# Designing a nanobody against Ureaplasma UreE

A loop isoleucine is the landmark of this site, contacted by four residues of the starting nanobody. It belongs to the target, the UreE urease accessory N-terminal domain-containing protein from Ureaplasma.

Target sequence: MIYKEIVRNIIKHPLILPDGKHYHLHKILTSKDELRKGEVTLVAENGKEYTVDLSAFVDLLVDGDCIFDDNHSLVALYFDDAK

Starting nanobody: QLQLVESGGGLVQPGGSLRLSCEASGFTFSDSDMGWYRQAPGKQRELVAYIFYYGSTIYADSVKGRFTISRDNAKNTVYLQMNSLRPEDTAIYYCAKLAVDSDGDAEWYWGKGTPVTVSS

Every structure and binding outcome here is computed rather than measured. Numbering is sequential along each chain, not by an antibody scheme.

The binder's Tyr37, Tyr50, Phe52 and Ile58 surround that isoleucine, target Ile11. Binder Trp108 and Trp110 lie against target Pro14, while the CDR3 backbone hydrogen-bonds to target Tyr23 and Leu25. All mutations are in the binder. Each variant is built from the running best and replaces it only if predicted to bind better.

## The Ile11 patch and the CDR3 edge

Q: In which direction does Tyr50→Ala/Asp103→Ser shift affinity?

A: Sharply downward, by prediction. Tyr50 rests against target Ile11 and Asp103 only grazes target His24, but the variant cannot be placed reliably. Losing the ring's cover over Ile11 is a plausible cause, though neither mutation is isolated.

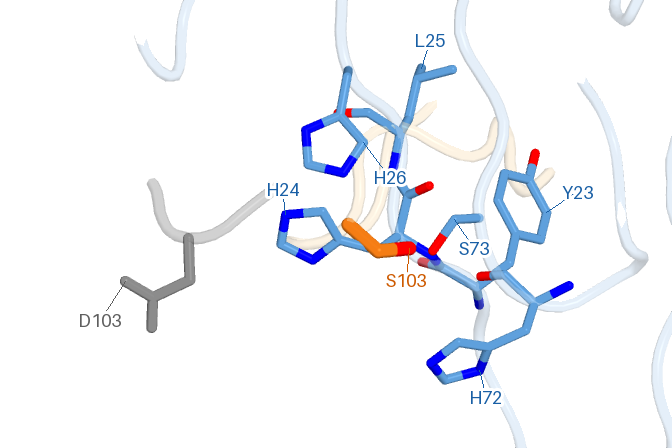
Asp103→Ser, laid onto the earlier design's pose, with the old side chain gray, the new one orange and target residues, including His24 and His26, blue. In every panel, a dashed line is a polar contact in that particular model; only those that persist from model to model count as bonds in the text.

Q: Is Leu98→Ser expected to enhance or reduce affinity?

A: It is expected to reduce it. Leu98 brushes target Ile10, Tyr23 and Leu25, whereas serine holds no lasting contact. Binder Ala106 gains packing with Leu25, yet this hydrophobic patch seems to prefer leucine to a small polar group.

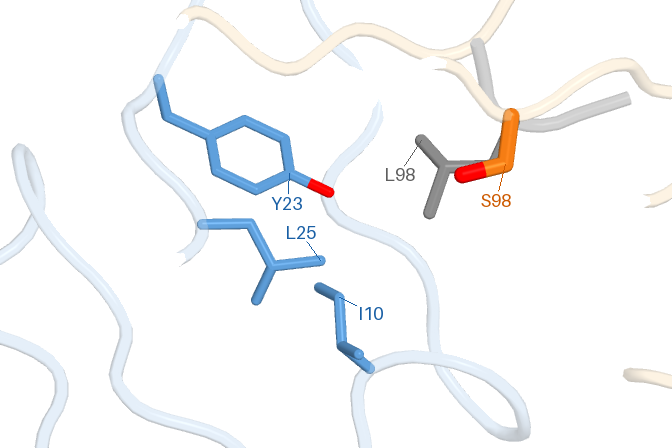
Leu98→Ser beside target Ile10, Tyr23 and Leu25.

Q: Which word fits binding with Leu98→Tyr/Gly104→Leu: stronger or weaker?

A: Much weaker, as modelled. Leu98 borders the hydrophobic patch, and Gly104 pairs its backbone with that of target Leu25. Added bulk may crowd either spot, but the variant yields no dependable structure to check.

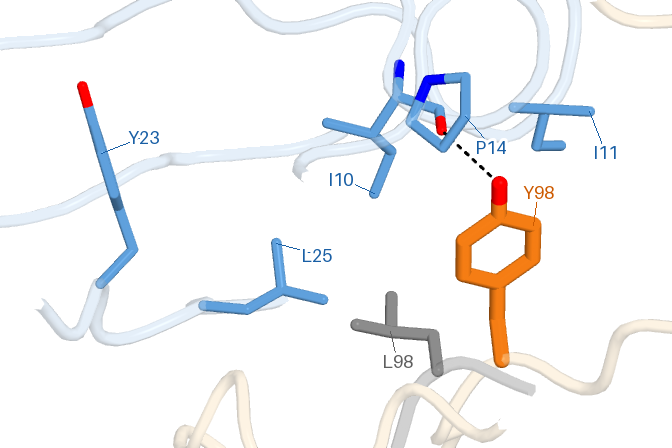
Leu98→Tyr near target Ile10, Tyr23 and Leu25.

Q: Is Tyr50→His/Gly104→Tyr bad news for binding?

A: Yes, predicted binding suffers. His50 still meets target Ile11, but position 104 trades its backbone pairing with target Leu25 for a bond to His24. Binder Trp108 also loses its hydrogen bond to target Tyr23. Glycine may permit a backbone shape that larger residues resist, though His50 could share the cost.

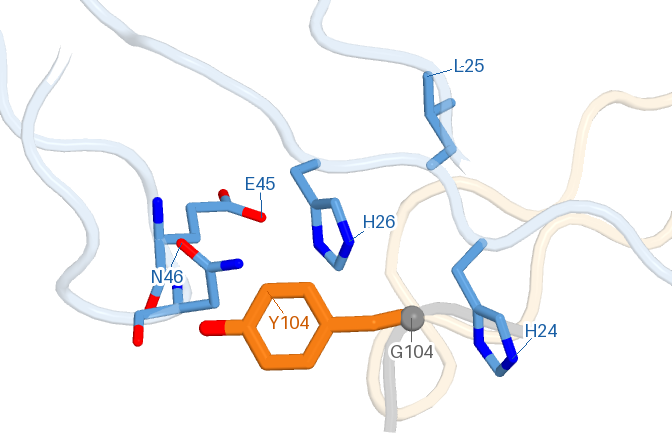
Gly104→Tyr beside target His24, Leu25 and His26.

Q: In the model, does Tyr54→Trp/Ala106→Thr tighten or loosen the complex?

A: It greatly loosens the modelled complex. Tyr54 hydrogen-bonds to target Asp63 and touches Lys83, while Ala106 pairs with the backbone of target Tyr23. The variant's placement is uncertain, so crowding by the larger ring or branched threonine is only a guess.

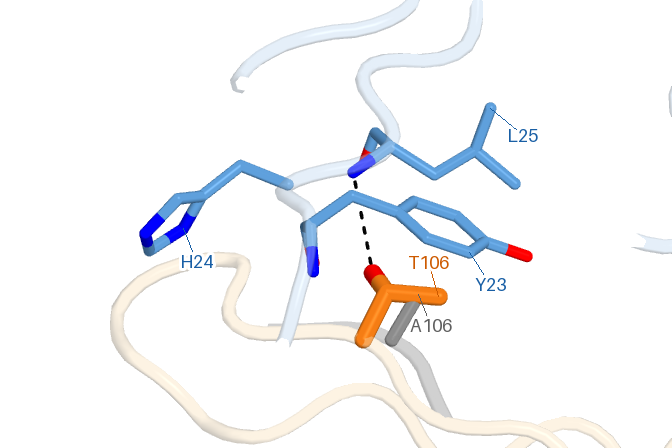
Ala106→Thr beside target Tyr23, His24 and Leu25.

## CDR2 and the surface around Asp63

Q: If Phe52→Arg/Ile58→Leu is the only difference from the running best, does binding remain the same?

A: No, predicted binding increases, and both mutations carry forward. Phe52 lies against target Ile11 and Asp63, whereas arginine forms a salt bridge with Asp63 and packs against Tyr78, plausibly a better match for an acidic neighbour. Leu58 keeps isoleucine's contact with target Ile11 and adds Lys12 and Val62. Binder Tyr54 also gains a bond to the target's Phe79 backbone, and binder Val100 meets target Leu25.

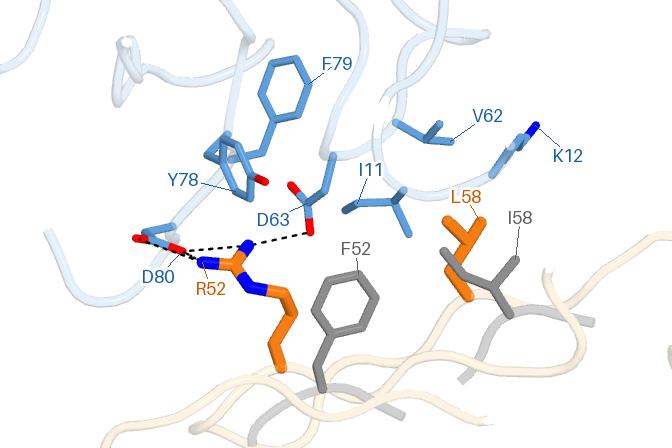
Phe52→Arg/Ile58→Leu among target Ile11, Lys12, Val62, Asp63 and Tyr78.

## Along His22 to Leu25 and the Pro14 loop

Q: Which way does Asp103→Glu move affinity?

A: Neither way; predicted affinity is about unchanged, so Asp103 stays. Aspartate skims target His24 and His26, and glutamate makes a backbone hydrogen bond to His24. Lengthening this peripheral acid seems to matter little.

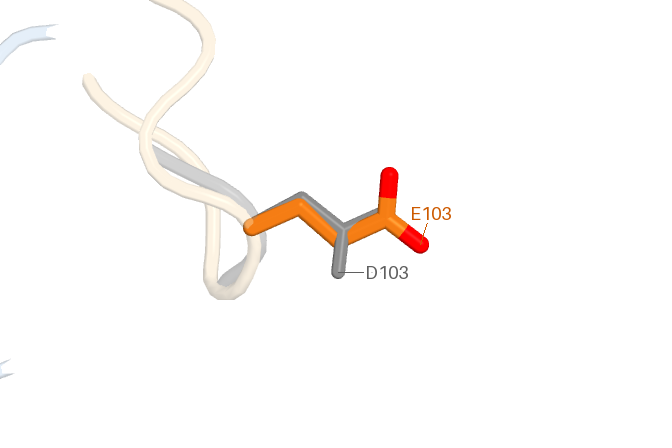
Asp103→Glu, with no target residue close enough to be drawn.

Q: Should Tyr50→Leu/Trp108→Val enhance or reduce affinity?

A: A large reduction is expected. Tyr50 covers target Ile11 and Trp108 covers target Pro14, and without them no convincing arrangement emerges. The smaller side chains are still hydrophobic but may offer too little surface.

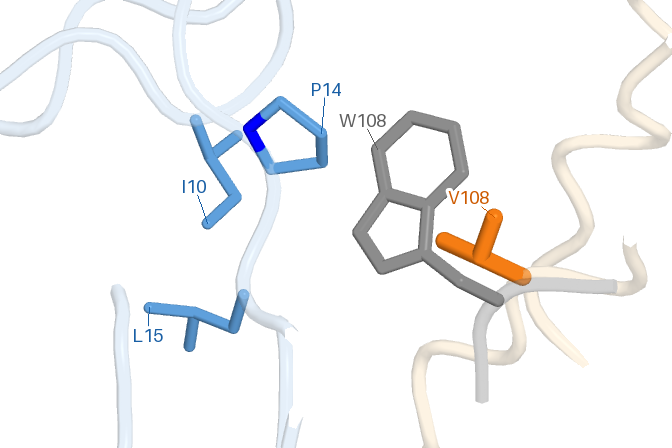
Trp108→Val near target Ile10, Pro14 and Leu15.

Q: Is binding stronger or weaker with Tyr50→Leu/Asp105→Gln?

A: Weaker, by prediction. Leu50 keeps contact with target Ile11, while position 105 swaps a hydrogen bond to target His24 for packing against His22. Binder Arg52 loses target Tyr78, and binder Leu58 loses target Lys12. Tyr50 may help position its neighbours, but the pair cannot establish that.

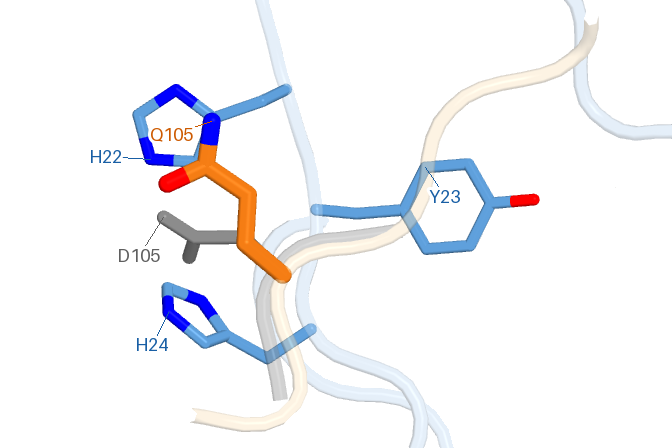
Asp105→Gln beside target His22, Tyr23 and His24.

Q: Does Ala99→Ser/Ala106→Pro spell trouble for binding?

A: Yes, computed binding falls steeply. Position 99 has no stable contact either way. Pro106 touches target Tyr23 and Leu25 but loses alanine's backbone bond to Tyr23, probably because proline has no amide hydrogen. Binder Asp105 switches its bond from target His24 to the Tyr23 backbone, and packing against target Lys12 and Ile16 diminishes.

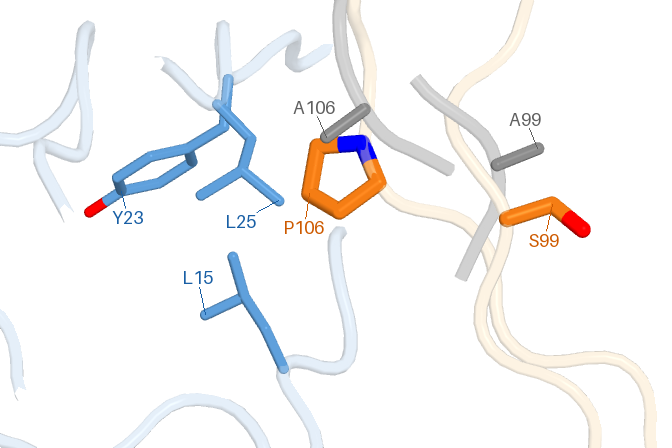
Ala99→Ser/Ala106→Pro with target Leu15, Tyr23 and Leu25.

Q: Does Tyr53→Asn/Gly104→Leu tighten or loosen the modelled complex?

A: It loosens it in the model. Asn53 gives up a faint contact with target Asp80. Leu104 loses the backbone pairing with target Leu25 and merely grazes that stretch, and several CDR2 contacts lapse too. This again suggests, without isolating it, a need for glycine.

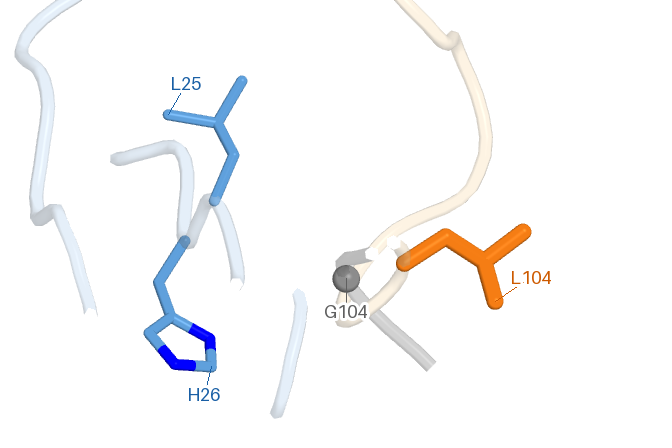
Gly104→Leu beside target Leu25 and His26.

## From Val62 to the target's C-terminal loop

Q: With Leu58→Trp as the only change, does binding stay the same?

A: No, predicted binding decreases. Leucine touches target Ile11, Lys12 and Val62, but tryptophan keeps only Lys12. The ring seems too bulky for this spot, and new contacts elsewhere, with target Ile11, Asp80 and Ala82, do not compensate.

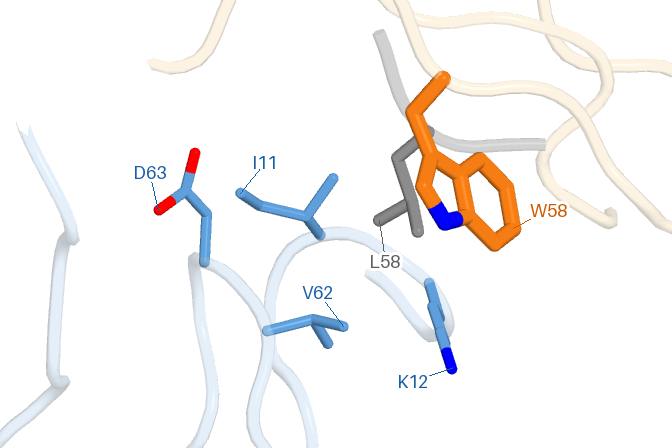
Leu58→Trp near target Ile11, Lys12 and Val62.

Q: In which direction does Leu58→Gly/Leu98→Lys push affinity?

A: Far downward, by prediction, with no reliable placement. Glycine removes the side chain that meets target Ile11, Lys12 and Val62, while lysine brings a charge where Leu98 brushes target Leu25. Either could undermine hydrophobic packing.

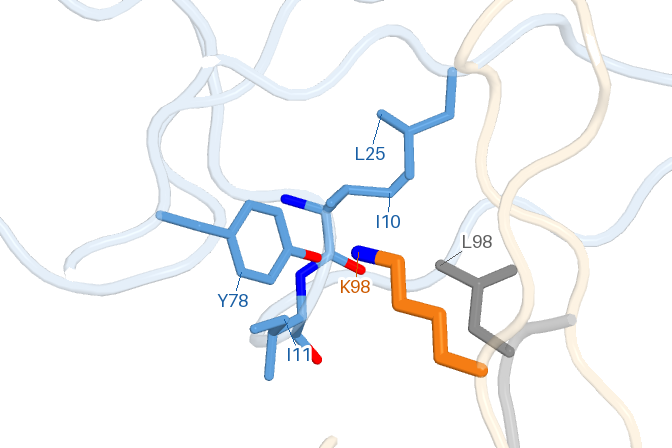
Leu98→Lys, laid onto the earlier design's pose, near target Ile10, Ile11, Leu25 and Tyr78.

Q: Is Tyr54→Phe expected to be affinity-enhancing or affinity-reducing?

A: It is expected to be enhancing, and it joins the running best. Tyrosine bonds to the target's Phe79 backbone and packs against Asp80, whereas phenylalanine only skims Phe79, Asp80 and Ala82. These contacts do not explain the gain.

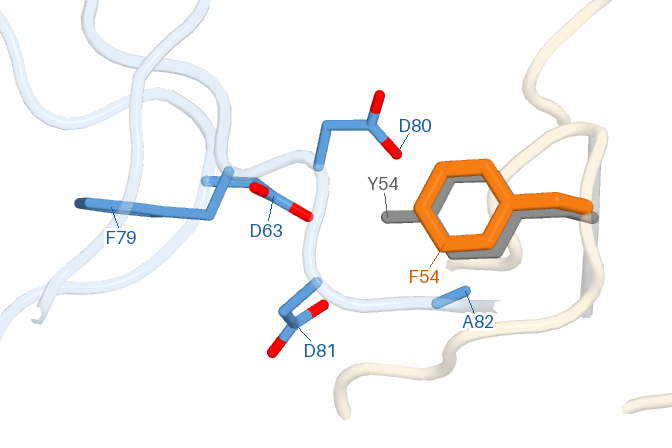
Tyr54→Phe near target Phe79, Asp80 and Ala82.

Q: Does Arg52→Lys/Trp108→Ala make binding stronger or weaker?

A: Much weaker, as computed. Lysine keeps the salt bridge to target Asp63 and the bond that arginine now makes to the Phe79 backbone, but loses Tyr78. Ala108 no longer reaches target Pro14, and the binder shifts position. Keeping the charge at 52 is apparently insufficient when the tryptophan also goes.

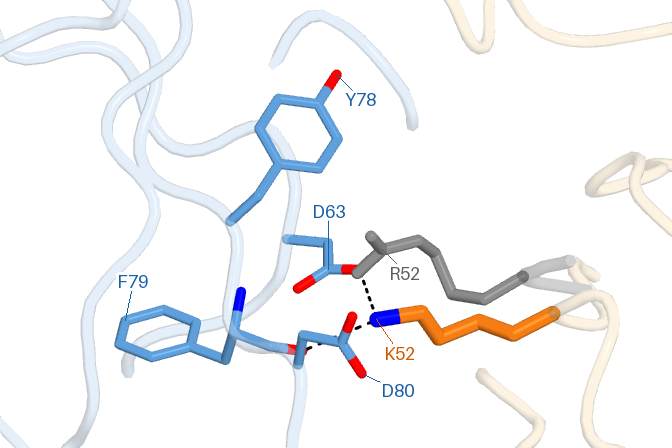
Arg52→Lys beside target Asp63, Tyr78 and Phe79.

Q: Is Arg52→Phe/Trp108→Arg bad news for binding?

A: Yes, predicted binding suffers badly, and no trustworthy complex emerges. The pair removes the positive partner of target Asp63 and replaces the ring over target Pro14 with a charged chain. Both plausibly contribute.

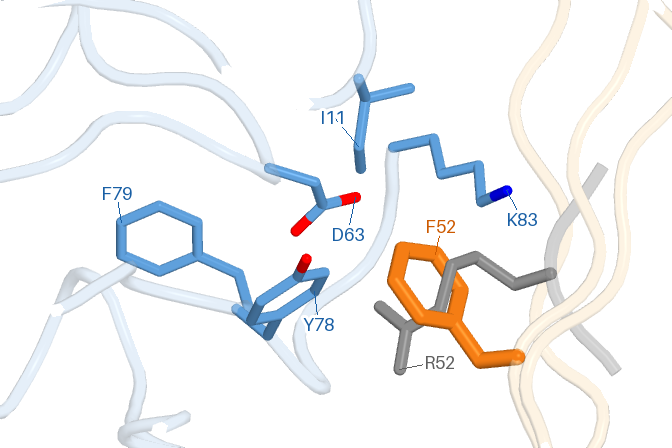
Arg52→Phe near target Ile11, Asp63, Tyr78 and Lys83.

Q: In the model, does Arg52→Phe alone tighten or loosen the complex?

A: The modelled complex loosens greatly. Phenylalanine lies against target Ile11 and Asp63, forfeiting the salt bridge, the Tyr78 packing and the Phe79 bond. Binder Leu58 and Val100 also lose target Val62 and Leu25, respectively. This reversal isolates arginine's value, which probably comes from combining charge, reach and hydrogen bonding.

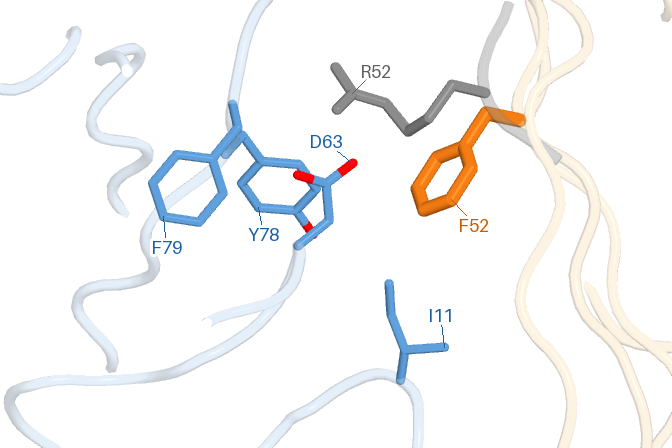
Arg52→Phe beside target Ile11, Asp63, Tyr78 and Phe79.

Q: If Arg52→His/Trp108→Leu is the only difference from the running best, does binding hold steady?

A: No, predicted binding drops sharply. Histidine keeps target Tyr78 but loses Asp63 and Phe79. Leu108 still touches target Pro14, and binder Asp33 gains a salt bridge with target Lys27. Losing arginine could suffice to explain the drop, though the smaller leucine may add to it.

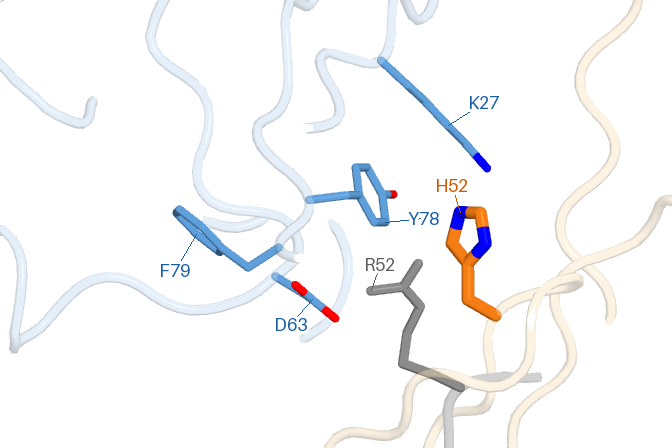
Arg52→His with target Lys27, Asp63, Tyr78 and Phe79.

Q: Which way does Tyr53→Lys/Asp105→Gln shift affinity?

A: Upward, by prediction, and both mutations are kept. Tyr53 has no lasting contact, whereas Lys53 makes a backbone hydrogen bond to target Asp81. Gln105 packs against and hydrogen-bonds to target His22, which aspartate only grazes. Binder Arg52 and Phe54 also engage Asp81, although binder Asp33 now sits near that like charge. Lysine may suit the acidic loop, but neither mutation is isolated, and Gln105 also appears in the losing pair with Leu50.

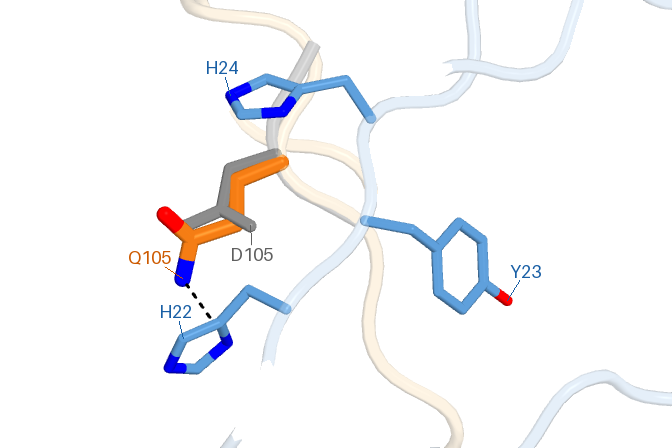
Asp105→Gln beside target His22, Tyr23 and His24.

## The whole interface

The overall best carries Phe52→Arg/Tyr53→Lys/Tyr54→Phe/Ile58→Leu/Asp105→Gln. It is predicted to bind far better than the start, with a confidently modelled interface.

Final nanobody: QLQLVESGGGLVQPGGSLRLSCEASGFTFSDSDMGWYRQAPGKQRELVAYIRKFGSTLYADSVKGRFTISRDNAKNTVYLQMNSLRPEDTAIYYCAKLAVDSDGQAEWYWGKGTPVTVSS

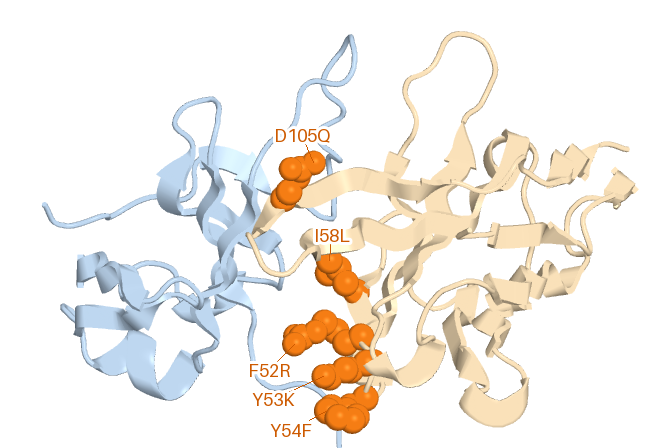
The final complex, with the target pale blue, the binder pale orange and side chains that differ from the start as orange spheres.

Opposite the target's acidic surface, the predictions favor arginine at binder position 52, forming salt bridges with target Asp63 and Asp81. Binder residues 53 to 56 hold Asp81 through backbone hydrogen bonds. Phenylalanine is preferred to tyrosine at 54, and Lys53 is favored together with Gln105.

Over the hydrophobic surface, they favor leucine at binder positions 58 and 98. They also support keeping binder Tyr50 on target Ile11 and binder Trp108 on target Pro14, though these two change only in paired mutations. Framework Tyr37 and Trp110 add packing against Pro14 but remain untested.

Along target Tyr23 to Leu25, they favor the binder's small Gly104 and Ala106, which preserve backbone pairing, again on paired evidence. They argue against removing the arginine, shrinking the rings at 50 and 108, adding bulk at 58 or 104, making 98 polar, or placing proline at 106.